# Mutating a minibinder against an actinomycete AAA domain-containing protein

An arginine on a loop marks this site on an AAA domain-containing protein from Actinomycetes. Nearby lie helical leucines, a short strand and a threonine-alanine-leucine stretch. Every structure and binding effect here is computed rather than measured.

Target sequence: MGIVLVTGCSGSGKTSVAAELTRRGLVAVDADTALAMWLDRDGRPVELPDDTTFEWLSEHDWSWDLSLLDELAARPGTLYVCGNAGNVGKAWPRFDRAYLLVIDEATMLSRLDYPHRDHDFGRSPGQRAWLRDWRPRYQAEVAGLGAIPVDATQALNTVVDEITEQDQR

Starting 86-residue binder: MSEEEEEEILNTQVILRLNKSKNQFEIFLISESKSKHVTFDLSEEELKEIKKEMKGPKLISFQYKDLEEEGGDLIKKYVKKAIKEL

The predicted pose of the binder on its target:
Amino acid sequence: MGIVLVTGCSGSGKTSVAAELTRRGLVAVDADTALAMWLDRDGRPVELPDDTTFEWLSEHDWSWDLSLLDELAARPGTLYVCGNAGNVGKAWPRFDRAYLLVIDEATMLSRLDYPHRDHDFGRSPGQRAWLRDWRPRYQAEVAGLGAIPVDATQALNTVVDEITEQDQR
Amino acid sequence: MSEEEEEEILNTQVILRLNKSKNQFEIFLISESKSKHVTFDLSEEELKEIKKEMKGPKLISFQYKDLEEEGGDLIKKYVKKAIKEL
């Protein structure tokens, strides 16, 4: 299966992109919910605590299951993986194409306050502080790996049109 | 249903997550041509039993054809319901 990564920080619209790809009849997955989990320093899965602090987040890894990505990549067809992870560099060879949904800090913070988000991460002060620190680092890392930037402040249809232009027909 | 559609169902990747904050069982299905996210509300009794079947906060994944070997009773029940949505 050819894997197309659609990545970006919280608030960049990854979940909406996954939903629109599915509406267009393409195969997409919300990888933040399906493929990723928090790991401790020993690589063991842990639950996100109810009272999440900046320090806790700095001491744990948000990671994709790379063995599952390998299993999905070995299957026929094309899969859009919509999500982010701290192990994106290790995962990188698995992606046939990658897009970075680019937003600024103000847009991220505004979208984290939406009342009907698909994910609740980023509502606490510790989570917001961590996301403000992580966004520029993550965007720089992914851009450095060679992801194609997409302005995520555009209308959803325009964003998805750019992502799917090469997969049409 | 064609034989090709039956083969695609058997080879569907099944990914299991337990959402403890909402007492929900989440099932992700990924096949060659389709994907689906199906969510089930759990009773307190079912939540306790599924926690045992899941064996902790790990991601569980297998192909649908292996369900009888991979799943406990509640996992089999809900995955069989979920596959009908695909």
């Amino acid at each position: 299966m050819g894997i197309v990564l659609v990545t970006g920080c919280s608030g960049s619209g990854k979940t909406s992109v996954a939903a629109e790809l599915t509406r267009r009849g393409l195969v997409a997955v919300d990888a933040d919910t399906a493929l990723a989990m928090w790991l401790d320093r020993d690589g063991r899965p842990v639950e996100l605590p109810d009272d999440t602090t900046f320090e806790w987040l700095s001491e744990h890894d948000w990671s994709w299951d790379l063995s599952l990505l390998d299993e999905l990549a070995a299957r026929p067809g094309t899969l859009y993986v919509c999500g982010n992870a701290g192990n994106v560099g290790k995962a990188w060879p698995r992606f046939d194409r990658a897009y970075l949904l680019v937003i600024d800090e103000a847009t991220m913070l505004s979208r984290l306050d939406y009342p009907h988000r698909d994910h609740d991460f980023g509502r606490s002060p510790g989570q917001r502080a961590w996301l403000r620190d992580w966004r520029p680092r993550y965007q720089a890392e992914v851009a450095g790996l060679g992801a194609i930037p997409v302005d995520a402040t555009q209308a959803l249809n325009t964003v998805v049109d750019e992502i799917t232009e090469q997969d049409q027909r | 249903m064609s034989e090709e559609e039956e083969e695609e169902i058997l080879n569907t990747q099944v990914i299991l997550r337990l959402n403890k904050s909402k007492n929900q069982f989440e099932i992700f299905l990924i096949s060659e041509s389709k994907s689906k996210h199906v969510t089930f509300d759990l009773s307190e009794e079912e939540l306790k039993e599924i926690k045992k079947e899941m064996k902790g906060p790990k991601l569980i994944s297998f192909q649908y054809k292996d369900l009888e070997e991979e799943g406990g009773d509640l996992i089999k029940k809900y995955v069989k319901k979920a596959i009908k949505e695909l």

Mutations are always in the binder, and each variant is compared with the baseline, the best design so far.

## I30K

Problem: The binder's Ile30 packs against the target's Val29 and Leu72, and its backbone hydrogen-bonds to Arg75. Is I30K worth synthesizing for tighter predicted binding?

Solution: No, it probably binds far worse. No reliable pose emerges, likely because lysine brings a charge into a hydrophobic patch.

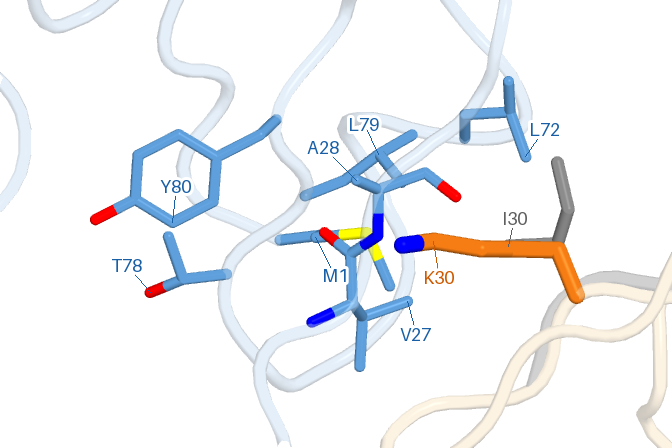
I30K laid onto the baseline pose near target Val27, Leu72 and Leu79, with the old side chain gray, the new one orange and target residues blue. The close-ups each come from a single predicted structure, whose polar contacts are dashed; some don't hold up in repeat predictions, and the text doesn't count them.

## E32F/L59Y

Problem: Binder Glu32 rests on target Pro76, and binder Leu59 on Leu35, Met37 and Leu68. What would you expect from E32F/L59Y?

Solution: Expect weaker binding, with no dependable placement on the target. Either aromatic ring might fit poorly.

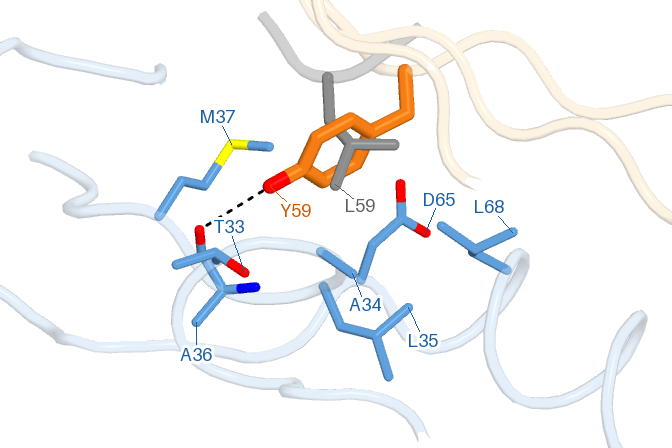
L59Y near target Leu35, Met37 and Leu68.

## Q13D/E32M

Problem: Binder Gln13 lies against target Leu68 and Leu72 and hydrogen-bonds to Glu71, while binder Glu32 meets Pro76. Is Q13D/E32M predicted to be favourable or unfavourable?

Solution: Strongly unfavourable in the model, which cannot settle on a pose. Aspartate may repel Glu71, though the methionine could also contribute.

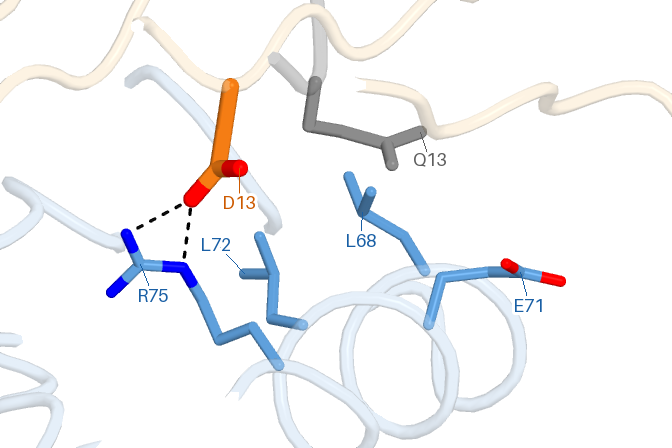
Q13D near target Leu68, Glu71, Leu72 and Arg75.

## S61E

Problem: Binder Ser61 sits against target Leu68. Is predicted binding stronger or weaker with S61E?

Solution: Much weaker, the model suggests, and the pose becomes uncertain. A longer, acidic side chain probably suits neither Leu68 nor nearby Glu71.

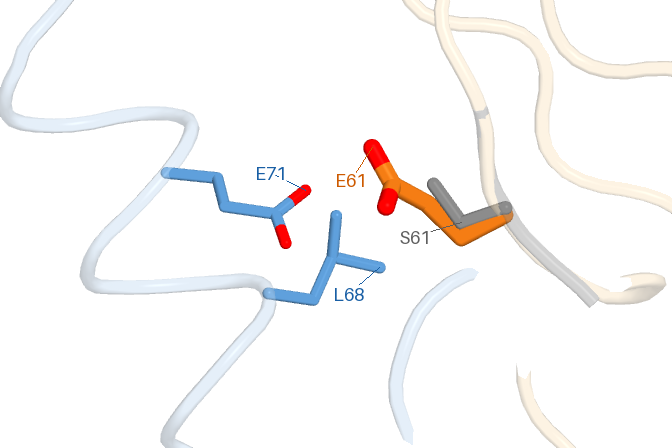
S61E laid onto the baseline pose beside target Leu68 and Glu71.

## Q13I/K58N

Problem: Binder Gln13 contacts target Leu68, Glu71 and Leu72, while binder Lys58 grazes Pro45. Does Q13I/K58N give tighter, looser or the same predicted binding?

Solution: Much tighter, as modelled, and both mutations enter the baseline. Ile13 packs on target Leu72 and Arg75, while Asn58 only brushes Glu47. Binder Ile30 trades Leu72 for Arg75 and Leu79, and backbone bonding to Arg75 shifts from binder Asn11 and Ile30 to Ser31. Hydrophobic packing at position 13 plausibly helps, but neither mutation is tested alone.

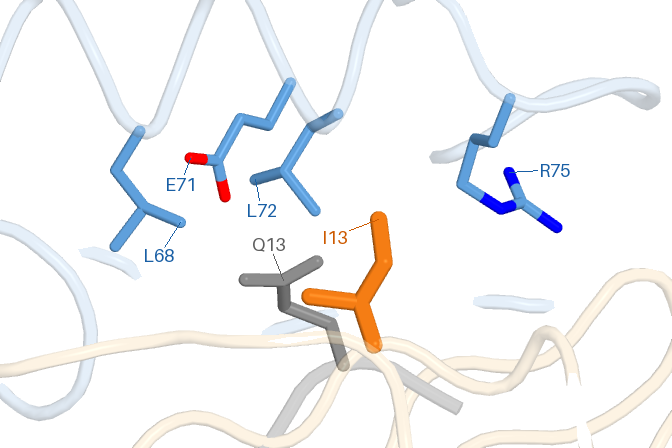
Q13I among target Leu68, Glu71, Leu72 and Arg75.

## E32N/S33L

Problem: Binder Glu32 touches target Pro76 and bonds to Arg75 through its backbone. Binder Ser33 skims Gly25, Val27 and Arg75. Do predictions make E32N/S33L worth synthesizing?

Solution: No, it probably binds worse. Asn32 keeps Pro76 but loses the hydrogen bond, Leu33 adds no real packing, and binder Ile30 leaves Leu79. These losses may explain the decline.

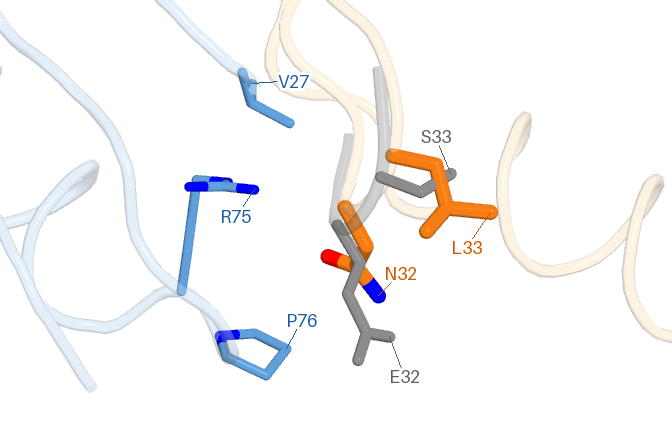
E32N/S33L near target Val27, Arg75 and Pro76.

## R17H/E32H

Problem: Binder Arg17 packs on target Thr33 and hydrogen-bonds to the backbone of Thr33 and Ala36. Binder Glu32 contacts Arg75 and Pro76. What should R17H/E32H do?

Solution: Expect much weaker binding. His17 retains only the Thr33 bond, and His32 only the Pro76 contact. Binder Ser61 also loses a bond to Glu71. Gains elsewhere, including binder Asn58 bonding to Glu47, apparently fail to compensate, and the two histidines' effects cannot be separated.

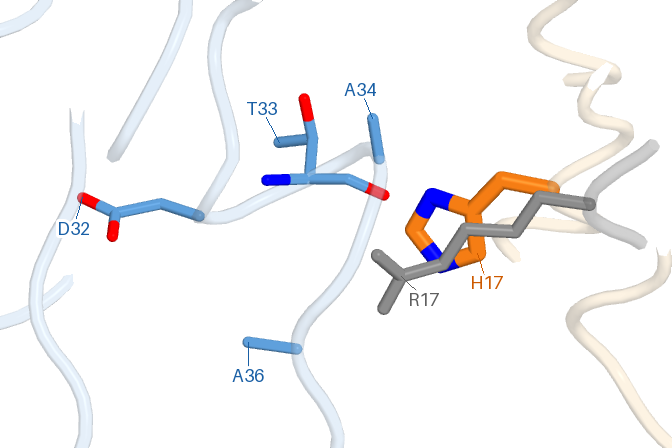
R17H near target Thr33, Ala34 and Ala36.

## I15R/S35G

Problem: Binder Ile15 leans on target Leu68, and binder Ser35 hydrogen-bonds to the Ala28 backbone. Does the model rate I15R/S35G favourable or unfavourable?

Solution: Strongly unfavourable, with no trustworthy pose predicted. Arginine may be too large and polar here, and glycine may loosen the binder's strand.

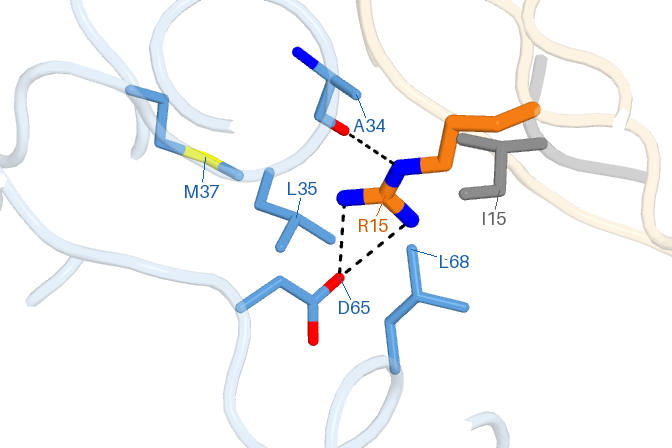
I15R near target Ala34, Leu35 and Leu68.

## R17V/S31A

Problem: Binder Arg17 contacts target Thr33 and Ala36, and the backbone of binder Ser31 bonds to Arg75. Is R17V/S31A predicted to bind more strongly or more weakly?

Solution: More strongly, by prediction, so both mutations are kept. Val17 packs on Thr33 without hydrogen bonds, and Ala31 only grazes Val27 and Arg75. Binder Phe28 gains Val29, Ile30 regains Leu72, and Asn58 bonds to Glu47, although Ser61 releases Glu71. The interface may seat better overall. Arg17's hydrogen bonds look dispensable, so their loss alone probably does not explain the histidine result.

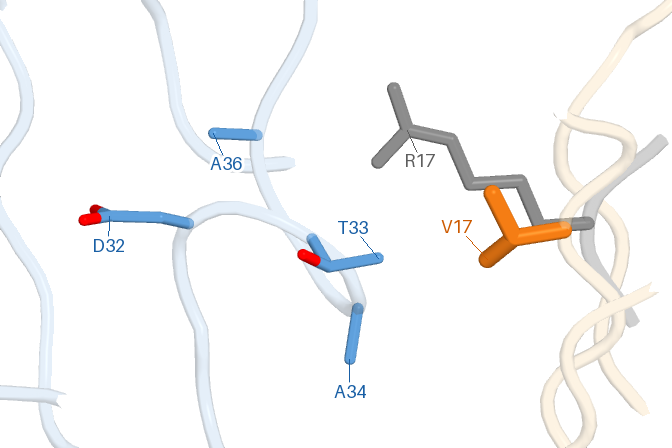
R17V near target Thr33, Ala34 and Ala36.

## N11H/I15T

Problem: Binder Asn11 now makes a backbone bond to target Arg75, and binder Ile15 packs on Ala34 and Leu68. What is the computed verdict on N11H/I15T: tighter, looser or the same?

Solution: Far looser, in the model, with no convincing pose. Threonine offers less hydrophobic surface than isoleucine, though the histidine may share responsibility.

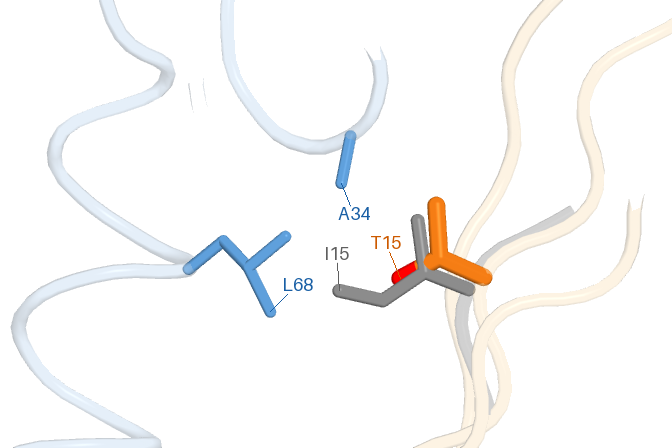
I15T beside target Ala34 and Leu68.

## L59R

Problem: Binder Leu59 lies against target Leu35 and Met37. Is L59R worth making, going by predicted binding?

Solution: Yes, likely worth it, and it joins the baseline. Arg59 packs on Ala34 and Leu35 and hydrogen-bonds to the backbone of Thr33, Ala34 and Ala36. Arginine seems to combine a carbon chain for packing with a tip that reaches backbone carbonyls, including those Arg17 once engaged.

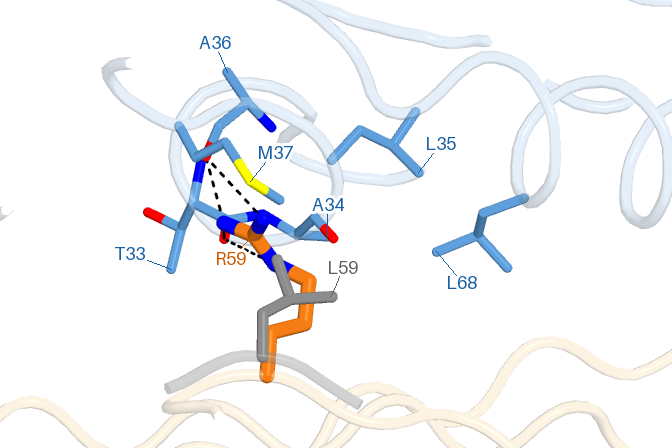
L59R near target Thr33, Ala34, Leu35 and Ala36.

## F28W/K34R

Problem: Binder Phe28 covers target Val29, Thr33 and Ala34, while binder Lys34 hardly reaches Val27. What would you expect from F28W/K34R?

Solution: Expect weaker binding. Trp28 packs on Val29, Asp30 and Ala34 and hydrogen-bonds to Thr33, while Arg34 stays peripheral. The contacts offer no clear explanation.

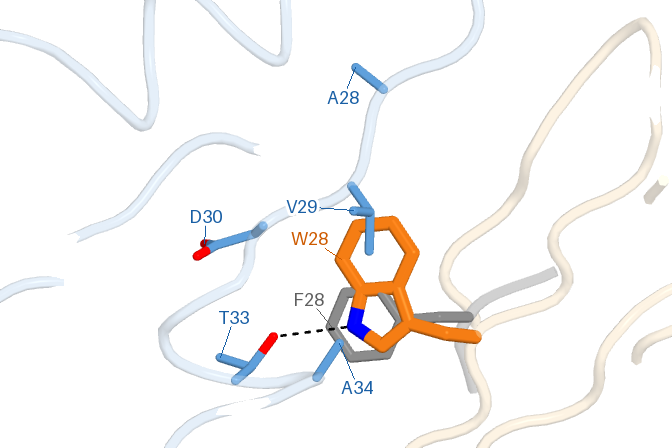
F28W near target Val29, Asp30, Thr33 and Ala34.

## S33W/S35M

Problem: Binder Ser33 brushes target Gly25 and Val27. Binder Ser35 packs on Val27 and bonds to the Ala28 backbone. Is S33W/S35M computed to be favourable or unfavourable?

Solution: Strongly unfavourable, by prediction. Trp33 merely skims Val27, Met35 touches Ala28 without the hydrogen bond, and binder Ile30 loses Leu79. Extra bulk may disturb the fit along this target strand.

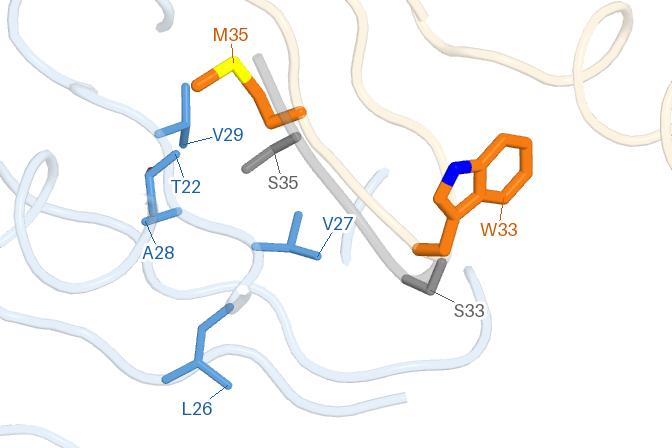
S33W/S35M near target Leu26, Val27 and Ala28.

## V17S

Problem: Binder Val17 now only lightly touches target Thr33 and Ala34. Is modelled binding stronger or weaker with V17S?

Solution: Weaker, the model predicts. Ser17 just grazes Thr33. So small a contact change explains little, though valine may better support the binder's strand.

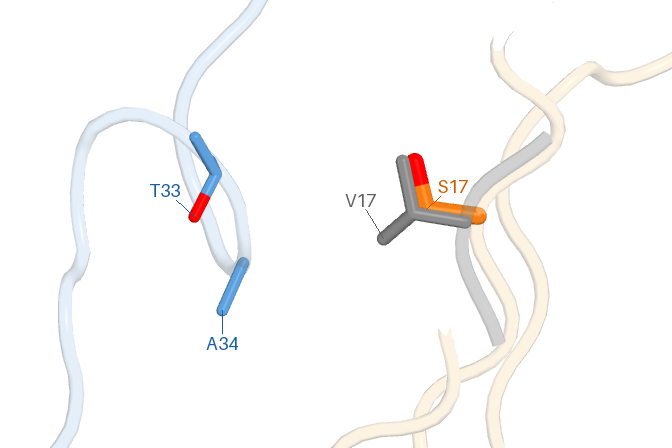
V17S beside target Thr33 and Ala34.

## F28Y

Problem: Binder Phe28 packs against target Val29, Thr33 and Ala34. Is predicted binding tighter, looser or the same with F28Y?

Solution: Looser, as computed. Tyr28 hydrogen-bonds to Thr33 but loses Val29, while binder Ile15 loses Ala34 and Asn58 its bond to Glu47. As with tryptophan, a larger ring with a polar group may fit less well despite the added bond.

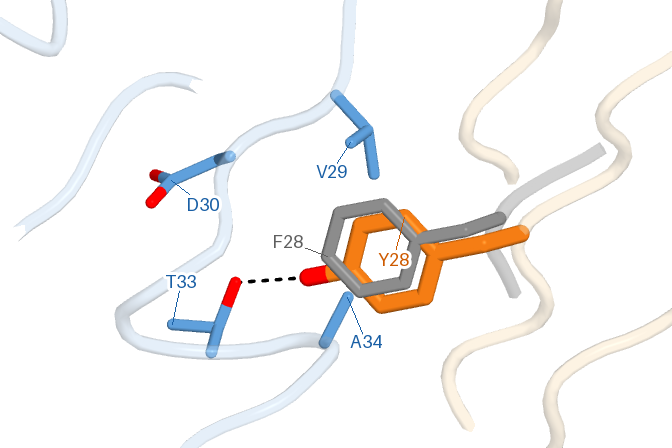
F28Y near target Val29, Thr33 and Ala34.

## What the target wants

The best design carries Q13I/R17V/S31A/K58N/L59R. It has a confidently modelled interface and is predicted to bind far better than the start.

Final sequence: MSEEEEEEILNTIVILVLNKSKNQFEIFLIAESKSKHVTFDLSEEELKEIKKEMKGPNRISFQYKDLEEEGGDLIKKYVKKAIKEL

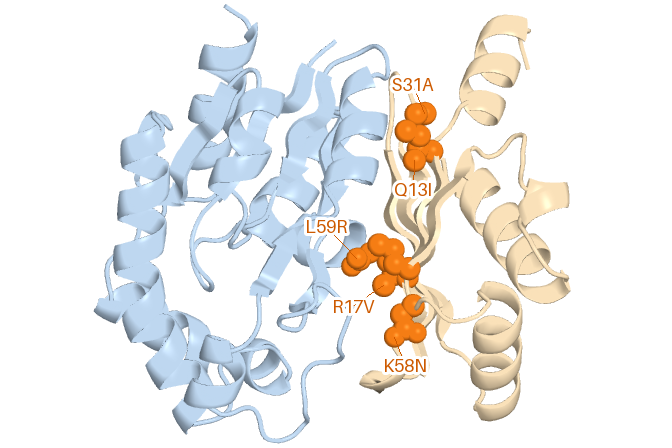
The final complex, with the target pale blue, the binder pale orange and side chains that differ from the start as orange spheres.

The predictions favor a hydrophobic centre: binder Ile13, Ile15, Phe28 and Ile30 covering target Val29, Ala34, Leu68, Leu72 and Leu79. Compact Val17 is preferred to serine beside Thr33.

Around that centre, they favor bonds involving backbone atoms. Binder Arg59 engages target Thr33, Ala34 and Ala36, small Ser35 reaches Ala28, and Ala31's backbone meets Arg75. Binder Lys20 and Asn58 pair with target Glu47. Binder Glu32 rests on Pro76, and every variant replacing it fares worse, though always with a second mutation.

The predictions argue against lysine at binder position 30, glutamate at 61 and tyrosine at 28. Paired mutations also caution against aspartate at 13, polar residues at 15, tryptophan at 28 and bulk at 33 or 35.